Scientist: The target is a pyridoxamine 5'-phosphate oxidase N-terminal domain-containing protein from Microbacteriaceae.

Target sequence: MSASPPAPSPEPPAPFDFDPANPVHARALARLGTEEVAWLGTIDRHGFPHAVPVWFLWEGDTIQVLVQPGSVKTRNVRRDPKVLVHFETDAEGEDVTVFQGLAELSEESAAEWIERLREPYLAKYRAGLERLGWSLDRMTGDYSTVLRVRPTKLIGW

Starting minibinder: GRRELEAAAEELLRLDSAAELREFVVRFQDEFRDDPDVVDEALDALYGEDNDGDFGEPPVDFDDPAERRERIERAARFLRRVARRR

The two are predicted to dock like this:
Amino acid sequence: MSASPPAPSPEPPAPFDFDPANPVHARALARLGTEEVAWLGTIDRHGFPHAVPVWFLWEGDTIQVLVQPGSVKTRNVRRDPKVLVHFETDAEGEDVTVFQGLAELSEESAAEWIERLREPYLAKYRAGLERLGWSLDRMTGDYSTVLRVRPTKLIGW
Amino acid sequence: GRRELEAAAEELLRLDSAAELREFVVRFQDEFRDDPDVVDEALDALYGEDNDGDFGEPPVDFDDPAERRERIERAARFLRRVARRR
């Protein structure tokens, strides 16, 4: 079977528009501000899902993650920008927040990024860095690439 | 090809800092973009499984010369093995 040449890529989905009057949207926005850990789902080179927990900040209408330049999640996003970001539910499987989104690697280095975001980053992650015995300089030196996710769809209840 | 893979392995073995390694990783991915299986296996040898550090298993410490050297040697052995088969 001869394949046709691939069609041009369609326009990407629009950014998700949060409505603060919608309680599911309001909860999702609150969780973006308060949750310390999210699961990041990416698509590997074989088309299978890959999922790992990540630290993140919600800033500039994107979920922003420090990553290593050669890690699996970084390579996956470079090949395919479609991602999933979600939080844990409560014990009954309620309080669900799942984002579909489009990821990109930022031209801003982690060093530039942390100059802007040091205080909110340390507010969330100082205790985690202390448990690891890591300085912030080590974190941004090793995780020197910024991955940004723009949410396009929210699945929640 | 073989020559590019051998050159990449030799460059990798001569790197002397975490910063040089990170710069190599970016260039390596671009240079070998048409060979994603080789790129992924070499970088898996360097980085291992993804880990954000808060879950009990820290990522490789590339500022530690011994850890850096061990991972570089794994990746270089892989690249040389692939080069011999080309």

Colleague: Every structure and binding effect we discuss is computed, not measured.

Scientist: The binder's D40, in helix 3, forms salt bridges with target R45, R75 and R79. Is D40K likely to make the binder stickier?

Colleague: No, likely far less sticky. No reliable pose emerges. Lysine puts a positive charge among three arginines, probably turning attraction into repulsion.

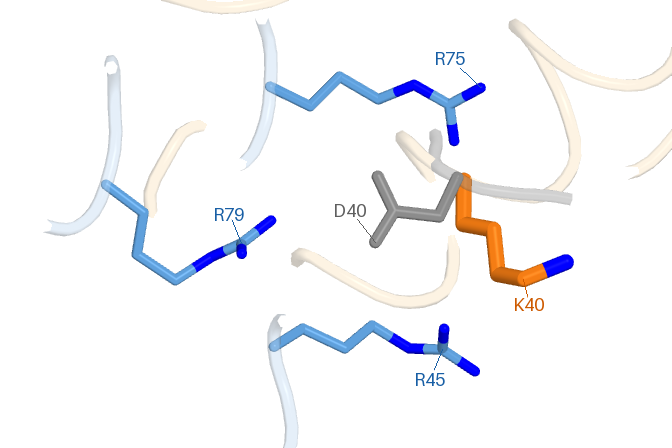
D40K beside target R45, R75 and R79, with the old side chain gray, the new one orange and target residues blue. In every panel, a dashed line is a polar contact in that particular model; some don't hold up in repeat predictions, and the text doesn't count them.

Scientist: Binder D44 pairs with target R75, and loop residue D50 rests against target V72. How would you rate D44Y with D50N for affinity?

Colleague: Negative, most likely, and the pose becomes uncertain. Both mutations remove negative charge near a basic surface, though their effects can't be separated.

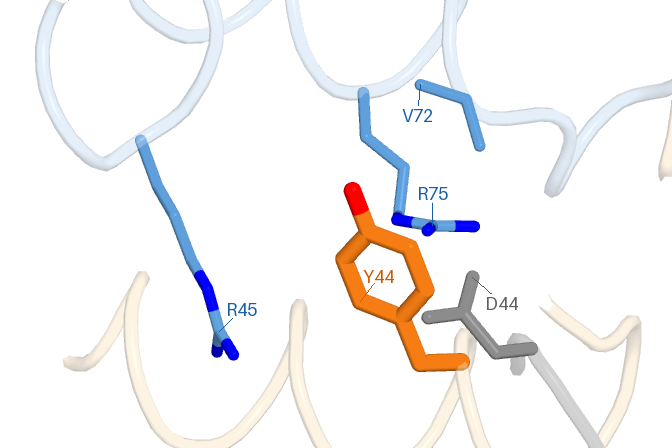
D44Y with target R45, V72 and R75.

Scientist: The binder's R33 sits in a loop without lasting target contact. Does R33E cost us any binding?

Colleague: No, predicted binding improves, so this variant becomes the incumbent. E33 makes no stable contact either, but binder Q29 now packs against target R78, and binder D30 forms a salt bridge with it. The charge reversal may ease the approach to that arginine.

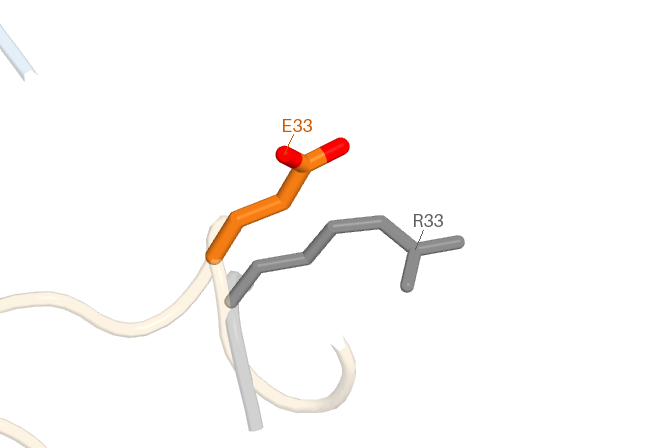
R33E, with no target residue close enough to draw.

Scientist: Next come P36A, D40N, L43Y and F55E. Binder P36 grazes target R45 and R79, D40 holds the three arginines, L43 leans on target R75, and F55 lies against target V37, P53, V54 and W55. Is this variant stickier?

Colleague: Likely much less sticky, with no dependable pose. Neutralizing D40 and putting a charge against a hydrophobic patch are both plausible causes.

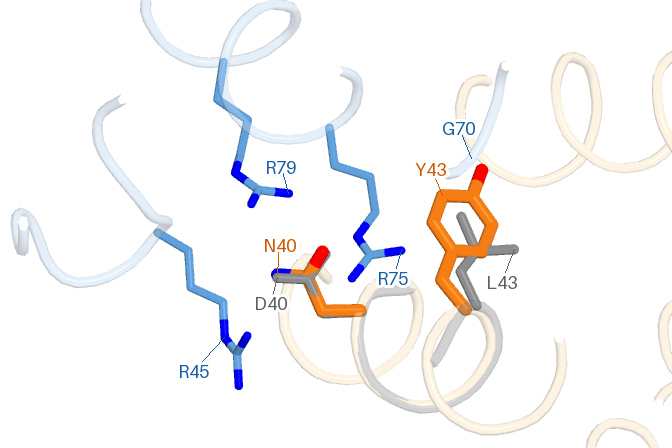
D40N and L43Y, overlaid on the earlier pose, with target R45, G70, R75 and R79.

Scientist: Rate V26Y, D44R, D52I and P59Y. Binder V26 brushes target P69 and R78, D44 pairs with target R75, and P59 touches target W134. D52 hydrogen-bonds to target S71 and the V72 and K73 backbone, and pairs with K73's charge.

Colleague: Strongly negative, most likely, and the binder can't be placed reliably. Isoleucine cannot make aspartate's side-chain hydrogen bonds, and arginine at 44 would face another arginine. Any of the four could contribute.

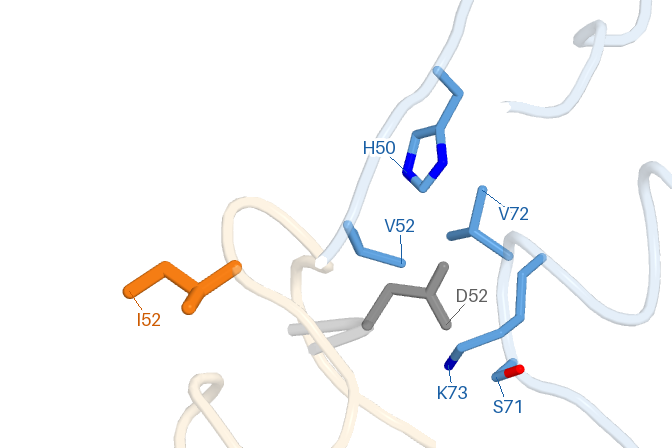
D52I, overlaid on the earlier pose, with target H50, V52, S71, V72 and K73.

Scientist: Does I72L cost anything? The binder's I72, in helix 4, has no persistent target contact.

Colleague: Yes, some binding is predicted to be lost. Leucine stays off the target too, so contacts don't explain it.

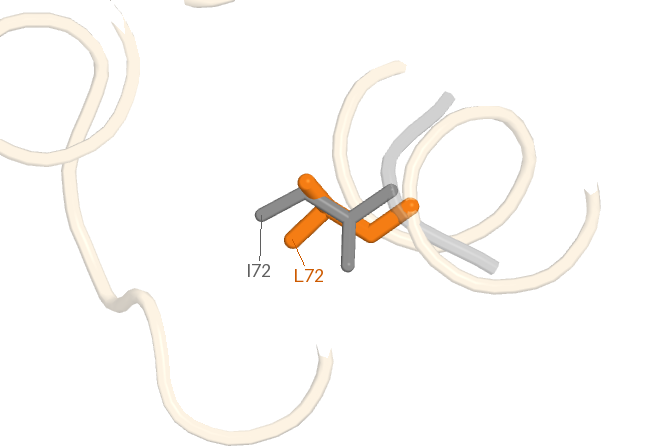
I72L, with no target residue within drawing range.

Scientist: Binder P36 skims target R45 and R79, while Y47 packs against target Q68 and G70. Would P36M with Y47R be stickier?

Colleague: No, likely less sticky. M36 reaches target R75, and R47 hydrogen-bonds to target Q68 and the G70 backbone. However, R47 also brings positive charge near R75, and the binder loses Q29's bond to target P69 and D37's salt bridge to target R45. Those costs may outweigh the new contacts.

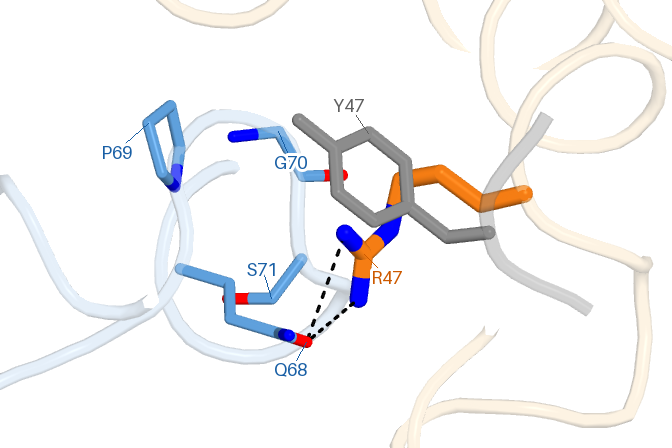
Y47R with target Q68, P69, G70 and S71.

Scientist: How do D37N, D40P, D54E and D61Q rate? Binder D37 pairs with target R45, D40 with the arginine trio and D61 with target R138. D54 lightly touches target P53, V54 and Y143.

Colleague: Very negative, most likely, with no credible pose. Three salt-bridging acids disappear, and proline may distort helix 3. Every replacement of D40 so far accompanies a large predicted loss.

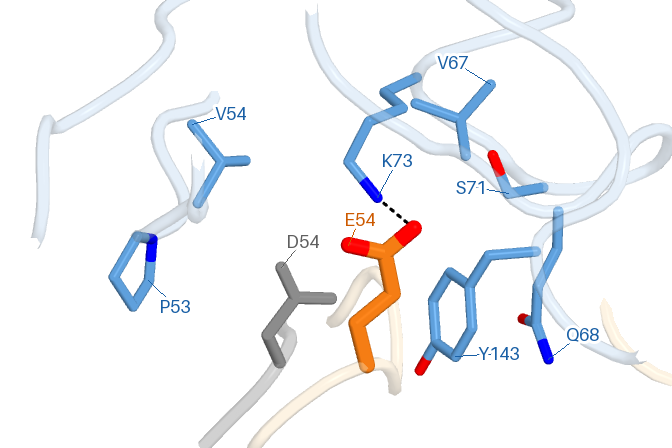
D54E with target residues including P53, V54, K73 and Y143.

Scientist: Consider A19E, D37G, L43G and N51D. Binder A19 and N51 have no regular target contacts, D37 pairs with target R45, and L43 rests on target R75. Do we lose binding?

Colleague: No, a gain is predicted, and all four enter the incumbent. The pose shifts. D51 packs against target H50 and V72, hydrogen-bonds to the V72 and K73 backbone, and pairs with K73, much as binder D52 did earlier. G43's backbone bonds to target R75, while E19 and G37 make no lasting contact. Binder D44 picks up target R45 as D40 loses that salt bridge. D51's network is an appealing explanation, but no variant isolates it.

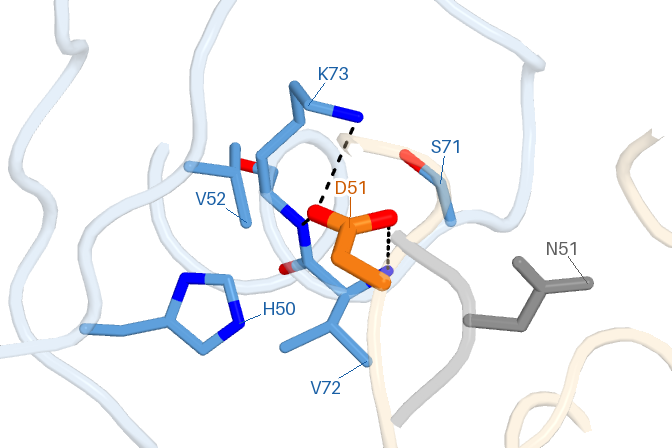
N51D with target H50, V52, S71, V72 and K73.

Scientist: Are R22Y, E41P, E49Q and D51A likely to add stickiness? Binder R22 packs on target P69, bonds to the G141 backbone and pairs with D142. E41 grazes target R45, E49 grazes target V72, and D51 holds target V72 and K73.

Colleague: No, expect a steep drop, with no trustworthy pose. Two polar anchors go at once, and a proline enters helix 3, so the blame may be shared.

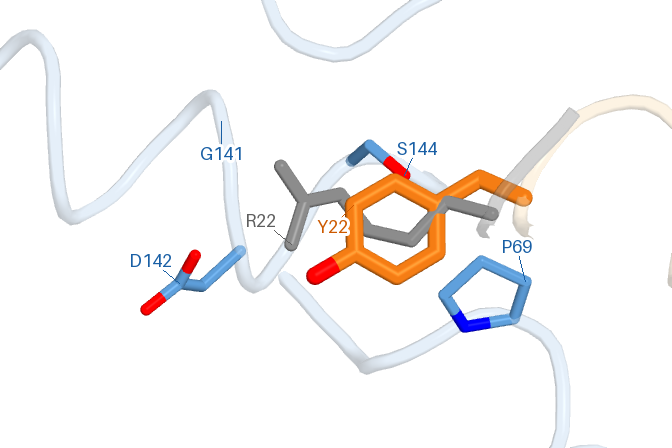
R22Y with target P69, G141, D142 and S144.

Scientist: Then rate R22Y with V26D. Binder R22 has those same contacts, and V26 just reaches target P69.

Colleague: Sharply negative, most likely. Y22 still packs against target P69, G141 and D142, but the hydrogen bond and salt bridge are gone. D26 only brushes target P69 and R78. Packing alone probably can't replace arginine's polar contacts, though V26D may also hurt.

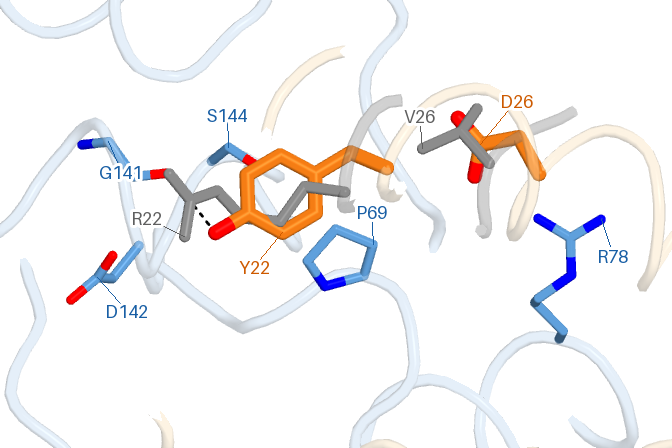
R22Y and V26D with target P69, R78, G141, D142 and S144.

Scientist: Is there a cost to V26E with D44Y? Binder V26 skims target P69, and D44 now bridges target R45 and R75.

Colleague: Yes, a large predicted loss, and no pose is convincing. Tyrosine can't balance two arginines' charge, and glutamate may suit the nonpolar proline poorly. Neither mutation appears alone.

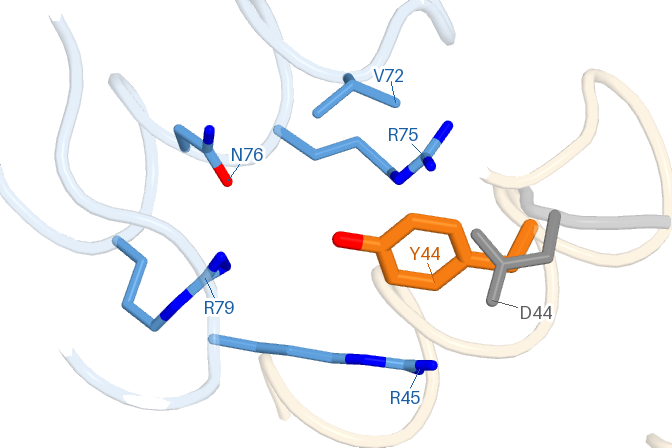
D44Y with target R45, V72, R75, N76 and R79.

Scientist: Binder P59 only just meets target Q68, and R81, in helix 4, has no sustained contact. Do P59D and R81E make it stickier?

Colleague: Yes, likely stickier, and both join the incumbent. Neither new residue holds the target, and binder F55 loses its packing against target P53 and V54. Contacts don't account for the gain, although a more negative binder may suit this basic site.

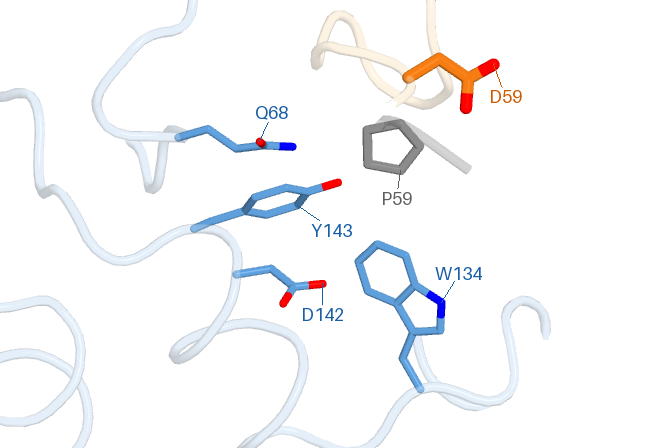
P59D with target Q68, W134, D142 and Y143.

Scientist: Rate D30R, G43W, F55Y and E57L. Binder D30 pairs with target R78, G43 grazes target R75, and F55 rests on target W55. E57 bonds to target Q68's backbone, pairs with K73 and packs on Y143.

Colleague: Heavily negative, most likely. W43 packs against target G70 and R75, Y55 against target V37 and P53, and L57 against target L132, with a backbone bond to Y143. But R30 loses its partner, and binder R22, V26 and Q29 lose contacts with target P69. The added packing apparently can't repay those losses and two missing salt bridges.

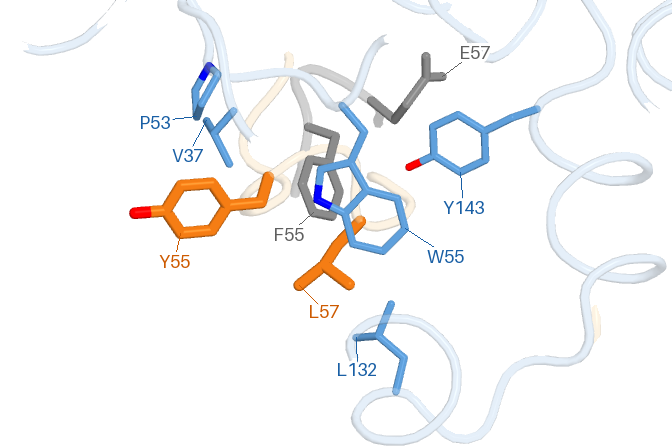
E57L and F55Y, with the old binder overlaid on the new pose, beside target V37, P53, W55, L132 and Y143.

Scientist: Binder A7, in helix 1, and I72 both lack stable target contacts. Do A7M and I72L cost anything?

Colleague: Yes, much binding is predicted to be lost. Neither new side chain engages the target, yet the pose shifts, and binder R22 gives up its bonds to target G141 and D142. Altered packing within the binder might be responsible.

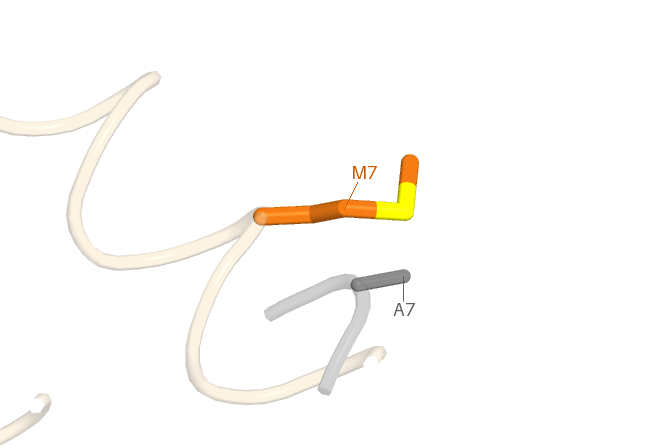
A7M, with no target residue near enough to show.

Scientist: Which design is best overall?

Colleague: The incumbent carrying A19E, R33E, D37G, L43G, N51D, P59D and R81E. It is predicted to bind far better than the starting design, with a confidently modelled interface.

Final sequence: GRRELEAAAEELLRLDSAEELREFVVRFQDEFEDDPGVVDEAGDALYGEDDDGDFGEPDVDFDDPAERRERIERAARFLREVARRR

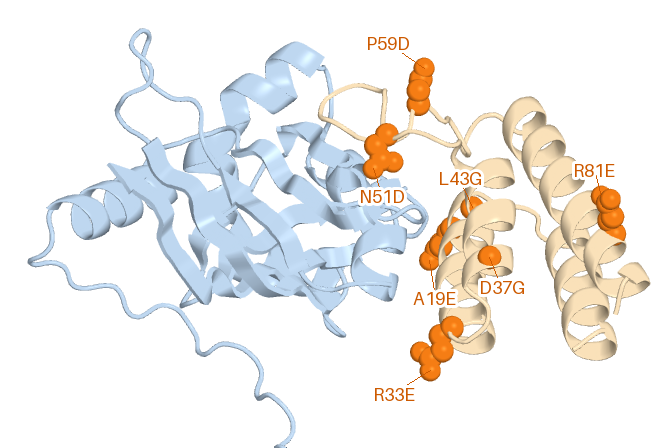
The final complex, with the target pale blue, the binder pale orange and side chains that differ from the start as orange spheres.

Scientist: What does this target want from a binder?

Colleague: The predictions favor acids facing its basic residues. Binder D40, E41 and D44 engage the target's R45, R75 and R79 cluster, D30 meets target R78, and D51 and E57 pair with target K73 while hydrogen-bonding to nearby backbone. The exception is binder R22, whose positive charge suits target D142.

Nonpolar contacts complete the interface, with binder V25 and V26 on target P69, Y47 on target Q68 and G70, and F55 on target W55. Glycine at binder position 43 fares better than bulky aromatics, though always alongside other mutations.

The predictions argue against positive charge near the target's arginines, trading the anchoring salt bridges for bulk, and assuming that conservative mutations away from the interface, such as I72L, are harmless.